Designing a minibinder against a Sinorhizobium thioesterase domain protein

An arginine-rich surface poses a mixed chemical problem, because each arginine carries a positive charge at the end of a flexible hydrocarbon stem. Here a 76-residue minibinder meets such a site on a putative thioesterase domain-containing protein from Sinorhizobium.

Target: MTPSELQAYLHAHIPLSAAMQVEVAAVAWEHVLLRAPLAPNINHRETVFGGSASALSILAAWSLLHARLRSSGIASRLVIQSNRMDYLLPIAGPFSARSSLEDPDQWPGFMRLLERRGRARLKVTAELMAESGVAGLFSGEFVALGYETARI

Starting binder: NNHLTKDEFAKWADKVAEKLLKEEFPGLTKSQEMDFLDEVDKKADEAGEEAEKMSAEEAKKKYAKEVYEIGKRIAQ

Predicted structure:
């Protein structure tokens, strides 16, 4: 899945991501990098609205799992069960979120449980970044539901 | 025949856990259900080598009780 394909998917299926002007900067096995500009995400103090920061991080984490499942040929529904965002610094410009698995070694077990039970849970983290450095730390627990292979 | 491989034991433990969720712990939240299933998988993984050294009947009797106790703790 290319960055442009993922970006089109997000904007089409999650209209908020279009309103936020989310850009997909990278899609790799190890991470997803999303970017957003300040202007549509500004708060009353001319910094990034905390809701947009959390949303971008959620989208980056969700996108990583979505891309991995697609790359594995599996159709499954992803839902967020819980999440936490630690806001470390205000952001006064463009911002980004870079997601990764908290423990990459858990991926094989996650896939085996998903196939065996039809439901499995995995923890994803993301760094929220500004020009000045890391401005927030995200973690989320995601549940995949269903295990179907693509058929013609 | 008389023994469960580690894989067979893990599959059996899943079946027990799903049955218990339905019959004994129907009031758990979705998050608690996932906590339960994750703990059962961890227990089965830790116990797999010991379980292989027992008869299937002995392993099932011992570990069915342990799986039930996990569910009781989570339901508290």
């Amino acid at each position: 899945m290319t960055p442009s394909e993922l970006q089109a998917y997000l904007h089409a299926h999650i209209p908020l991501s279009a309103a936020m002007q989310v850009e997909v900067a990278a899609v790799a096995w190890e991470h997803v990098l999303l970017r957003a500009p300040l202007a549509p995400n500004i708060n009353h103090r001319e910094t990034v609205f905390g809701g947009s920061a959390s949303a971008l991080s959620i989208l980056a984490a969700w996108s990583l799992l979505h891309a991995r499942l697609r790359s594995s040929g599996i159709a499954s529904r992803l839902v967020i069960q819980s999440n936490r965002m630690d806001y470390l610094l205000p952001i006064a410009g463009p911002f980004s979120a870079r997601s990764s698995l908290e423990d990459p070694d858990q991926w094989p077990g996650f896939m085996r449980l998903l196939e065996r039970r039809g439901r499995a849970r995995l923890k994803v983290t993301a760094e929220l970044m500004a020009e000045s450095g890391v401005a927030g730390l995200f973690s989320g627990e995601f549940v995949a539901l269903g295990y179907e292979t693509a058929r013609i | 025949n008389n023994h469960l491989t580690k894989d067979e034991f893990a599959k059996w433990a899943d079946k027990v856990a799903e049955k218990l969720l339905k019959e004994e712990f129907p009031g758990l939240t979705k998050s608690q259900e996932m906590d339960f299933l994750d703990e059962v998988d961890k227990k089965a993984d830790e116990a797999g080598e010991e379980a292989e050294k027992m008869s299937a009947e002995e392993a099932k009797k011992k570990y069915a009780k342990e799986v039930y106790e996990i569910g009781k703790r989570i339901a508290q």

The site includes target L113, R116 and R117 in a helix, and V79, Q81, R119, A120, R121 and V143 in strands. All structures and effects on binding are computational judgments, not measurements. Each round makes one substitution in the running best, initially the starting binder, and only improvements are carried forward.

1. Does L37D strengthen the binder's hold on the target? Prediction: No, binding gets weaker. In binder helix 2, L37 rests against target R117 and forms a backbone hydrogen bond with it. The aspartate variant cannot be placed reliably, but lost nonpolar contact is a plausible cause.

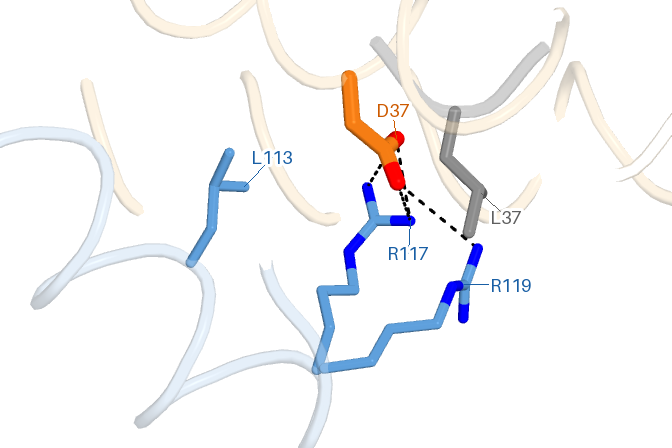
L37D beside target L113, R117 and R119, with the old side chain gray, the new one orange and target residues blue. Dashes in these pictures mark polar contacts in a single prediction; the text follows the consensus of the predictions, so the two can differ.

2. Does M34D reduce the binder's hold? Prediction: Yes, the hold is reduced. Binder M34, in helix 2, lies against target A120 and R121. No dependable arrangement emerges with aspartate, which is probably too short and polar to replace methionine.

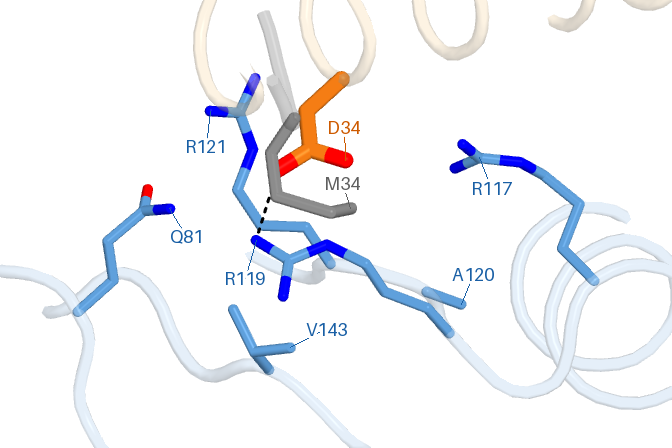
M34D near target A120, R121 and V143.

3. Is D14I harmful or helpful? Prediction: Very harmful, apparently. In binder helix 1, D14 touches and forms salt bridges with target R116 and R117. The variant's position is uncertain, but isoleucine cannot pair with those charges, which likely explains the loss.

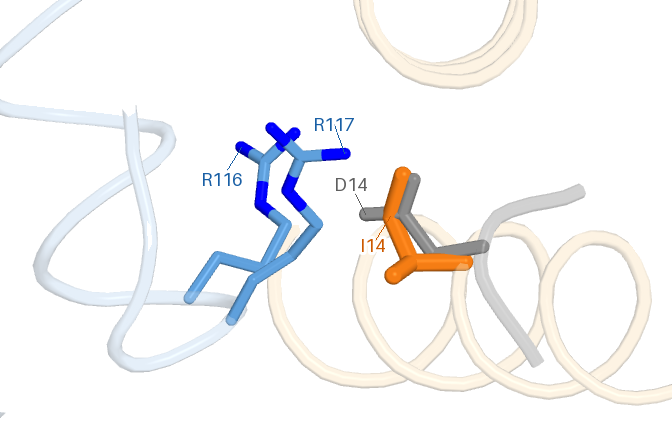
D14I beside target R116 and R117.

4. If you tried L37E, what would you anticipate for binding? Prediction: A decline. Leucine's contact with target R117 gives way to an unresolved interface. Glutamate reaches farther than aspartate, yet charge still seems a poor exchange for a nonpolar side chain.

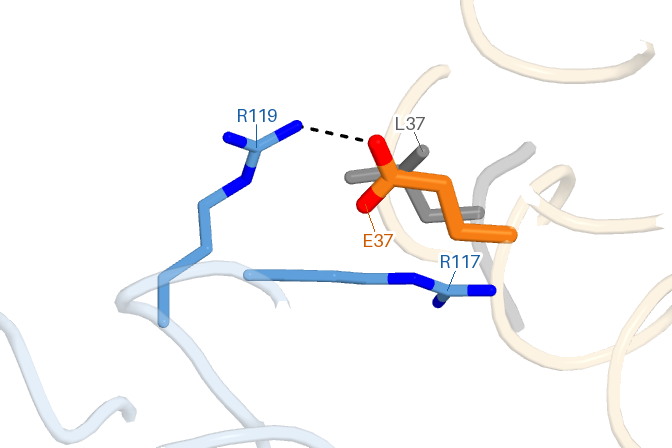
L37E with target R117 and R119.

5. Does D35Q strengthen binding? Prediction: No, binding gets much weaker. Binder D35, in helix 2, forms a salt bridge with target R121, while the variant has no trustworthy placement. Glutamine is polar but neutral, suggesting that the charge itself matters.

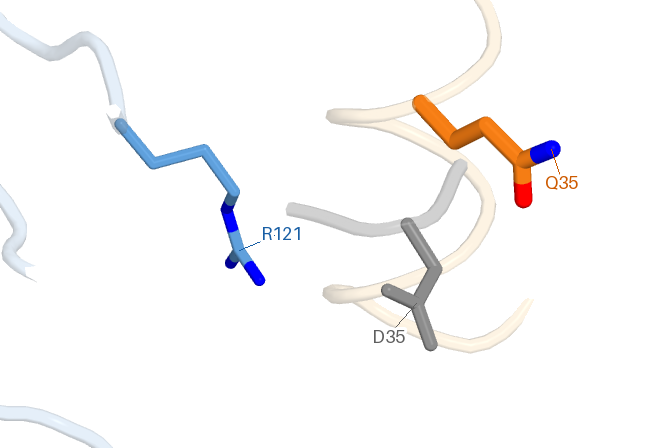
D35Q beside target R121.

6. Does D41Y loosen the binder's hold? Prediction: Yes, greatly. In binder helix 2, D41 touches target L113 and forms a salt bridge with R116. Tyrosine's contacts are uncertain, but it removes the charge and adds bulk, either of which could be costly.

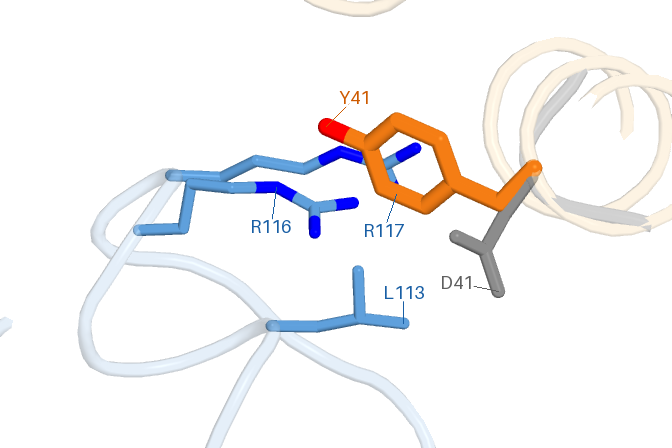
D41Y laid onto the earlier design's pose, near target L113, R116 and R117.

7. Is M34E harmful or helpful? Prediction: Strongly harmful, it appears. Methionine's fit against target A120 and R121 is replaced by no clear binding mode. Despite the nearby arginine, a longer acid seems no answer to a need for nonpolar contact.

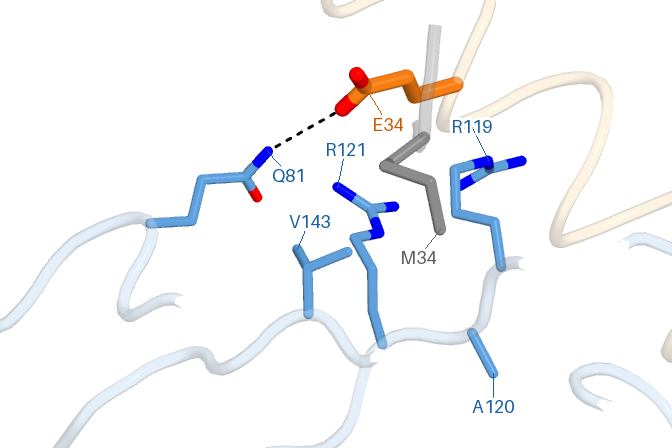
M34E near target R119, A120 and R121.

8. What would you expect from K30L? Prediction: A large improvement. Binder K30, in helix 2, only grazes target Q81, whereas leucine settles against target V143, which binder M34 now also reaches. Building a hydrophobic cluster and removing a positive charge near an arginine-rich surface may both help. This variant becomes the running best.

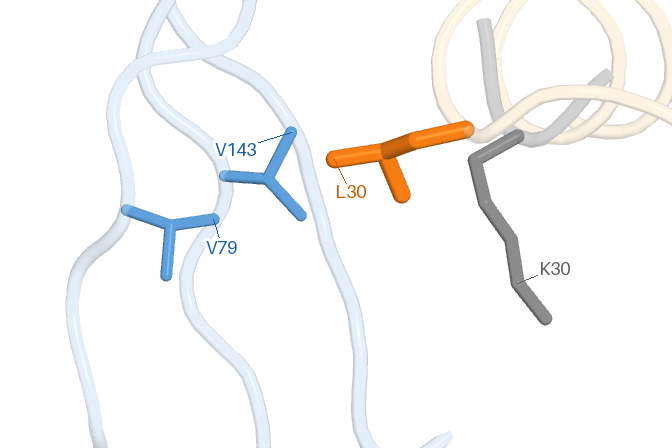
K30L beside target V79 and V143.

9. Does L37W strengthen the hold? Prediction: No, binding gets far weaker. In the running best, L37 lies against target R117 and R119, with a backbone hydrogen bond to R117. Tryptophan keeps only the R119 contact, although binder D41 gains packing and a salt bridge with R117. The ring is probably too bulky.

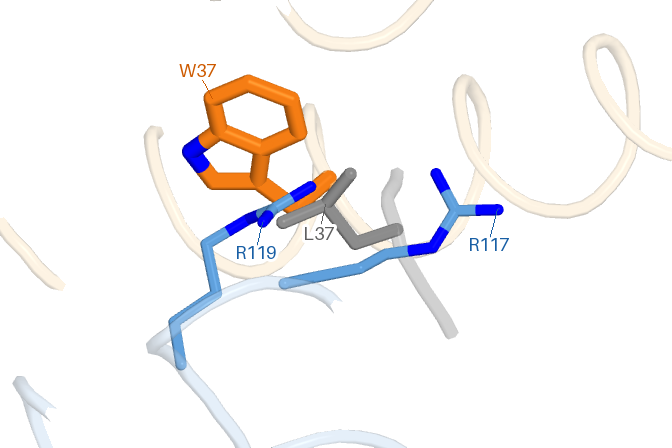
L37W with target R117 and R119.

10. Does L37P reduce binding? Prediction: Yes, sharply. Leucine's contacts with target R117 and R119 give way to an uncertain complex. Proline lacks a backbone amide hydrogen and may distort binder helix 2.

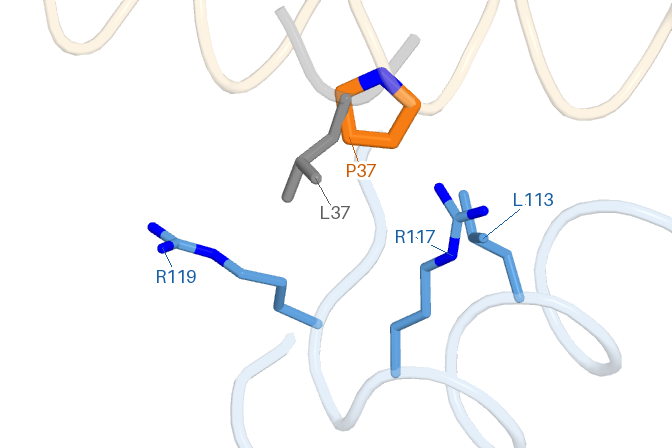
L37P near target L113, R117 and R119.

11. Is D35L harmful or helpful? Prediction: Very harmful, apparently. The salt bridge to target R121 shrinks to a glancing touch. Among other shifts, binder L37 loses its hydrogen bond to target R117, while binder D41 leaves target L113 and gains a salt bridge to R117. As with glutamine, the missing charge is the likely cause.

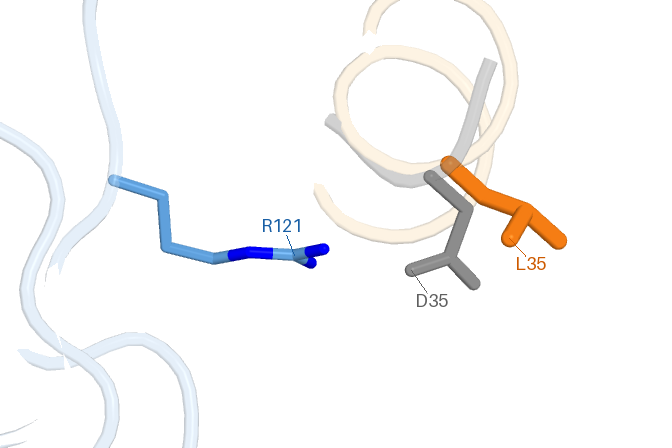
D35L beside target R121.

12. If you tried L37E with L30 in place, what would you anticipate? Prediction: A steep decline. Glutamate keeps the backbone hydrogen bond to target R117 but trades leucine's packing for a salt bridge with target R119. Binder E18 loses its own bridge to R119, so the acids may simply compete.

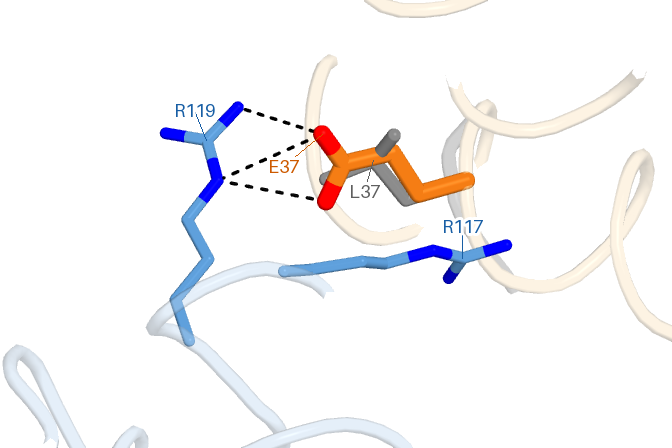
L37E near target R117 and R119.

13. Does M34D strengthen binding with L30 present? Prediction: No, it weakens binding greatly. M34 now spans target R119, A120, R121 and V143, while the aspartate variant finds no convincing position. A short acid presumably cannot cover that surface.

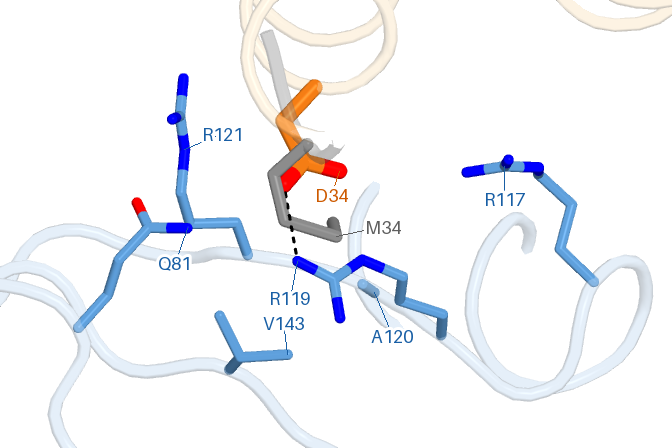
M34D with target R119, A120, R121 and V143.

14. Does L21I reduce the binder's hold? Prediction: No, the hold becomes firmer. Either side chain, in binder helix 1, merely brushes target R119. Elsewhere, binder L30 gains contact with target Q81, and binder D38 gains a salt bridge to target R117. Binder D14 loses its R117 bridge and its packing on target R116, and binder L37 loses its packing on R117. These mixed shifts do not clearly explain the gain. L21I joins the running best.

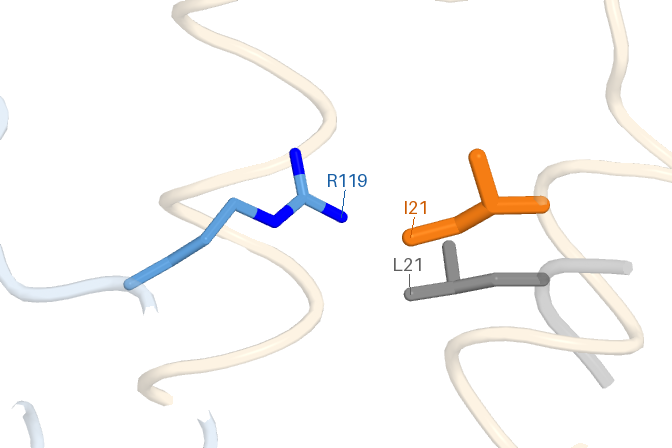
L21I near target R119.

15. Is A10V harmful or helpful? Prediction: Neither, apparently. Alanine and valine both touch target R116 from binder helix 1. Binder L37 picks up contacts with target R117 and R119 without evident benefit, so alanine stays.

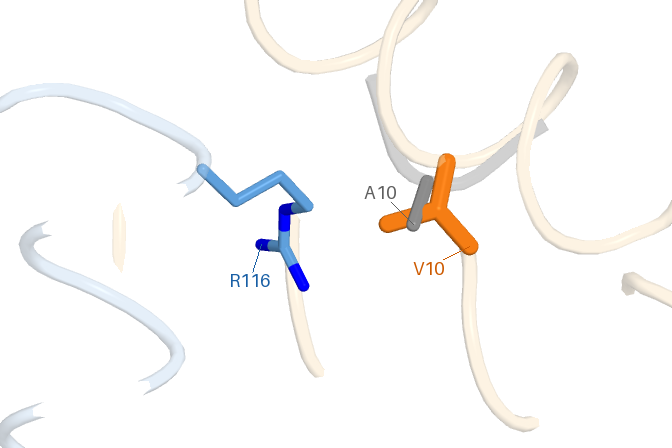
A10V beside target R116.

16. What outcome would you anticipate for M34F? Prediction: A large decline. Phenylalanine meets the same target residues as methionine, but binder L30 loses target V143 and binder S31 loses target Q81. Target R117 also switches its salt bridge from binder D38 to D14. The rigid ring may displace neighbours that flexible methionine accommodates.

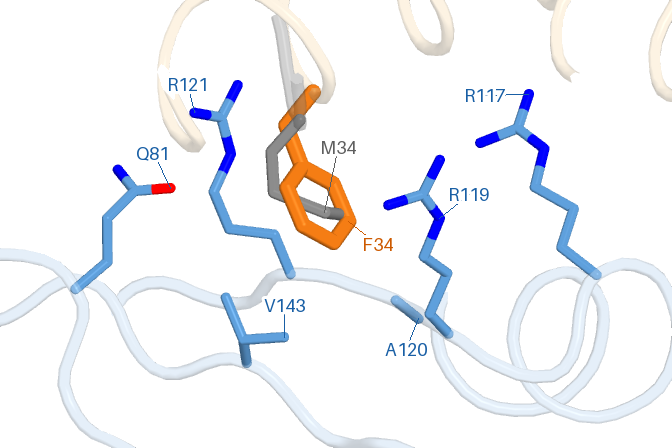
M34F with target Q81, R119, A120, R121 and V143.

17. Does A10Y strengthen the hold? Prediction: Yes, it strengthens binding. Like alanine, tyrosine lies against target R116, and binder L37 gains contact with target R119. An aromatic ring may cover arginine better than alanine or valine can, perhaps through a cation–π interaction. A10Y joins the running best.

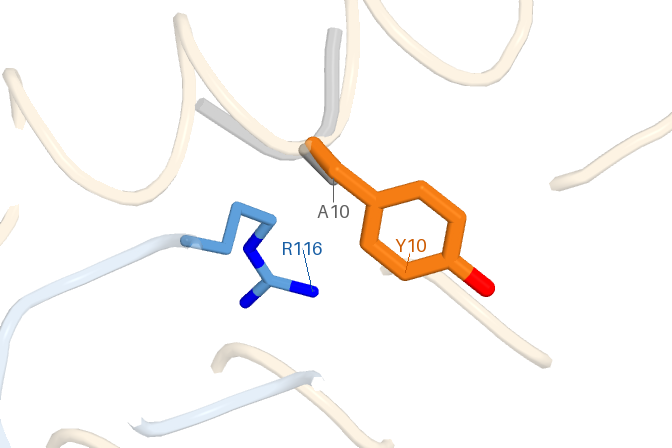
A10Y beside target R116.

18. Does D41I reduce the hold? Prediction: Yes, severely. Isoleucine touches target L113 and R117 but gives up the salt bridge to target R116. Binder Y10 also loses R116, amid other gained and lost contacts. Together with D41Y, this suggests that position 41 needs its charge.

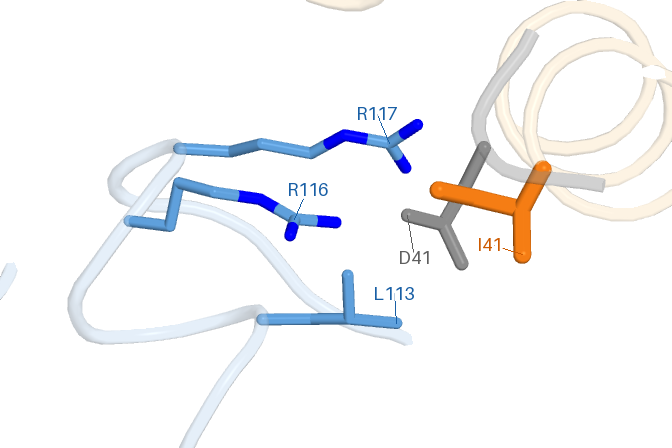
D41I near target L113, R116 and R117.

The best design overall carries A10Y, L21I and K30L. Its interface is modelled with confidence, and it is predicted to bind far better than the start.

Final binder: NNHLTKDEFYKWADKVAEKLIKEEFPGLTLSQEMDFLDEVDKKADEAGEEAEKMSAEEAKKKYAKEVYEIGKRIAQ

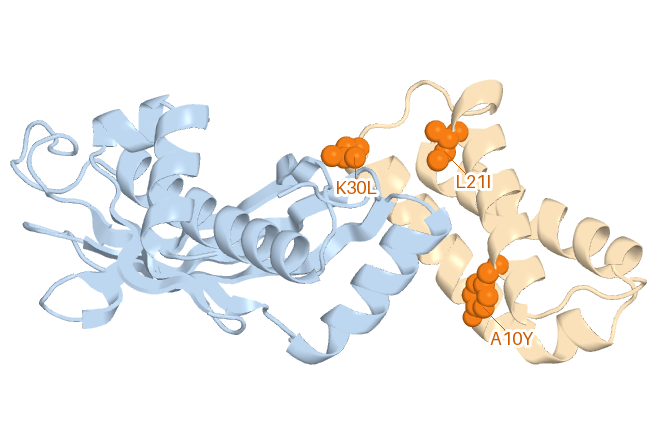
The final complex, with the target pale blue, the binder pale orange and side chains that differ from the start as orange spheres.

The predictions favor a binder that pairs acids with the target's arginines around a nonpolar centre. Aspartate is preferred at binder positions 14 and 41, facing target R116, and at 35, facing target R121. Binder E18, E33 and D38 add modelled salt bridges, though no round tests them.

In the centre, the predictions favor leucine at binder position 30 against target Q81 and V143, flexible methionine at 34 across the strand surface, and leucine at 37 beside target R117 and R119. In binder helix 1, they favor tyrosine at 10 against target R116 and, for unclear reasons, isoleucine at 21. They argue against neutral replacements at 14, 35 or 41, acids or large aromatic rings at 34 or 37, and proline at 37. A nearby arginine alone is not enough reason to add an acid where a nonpolar side chain already fits.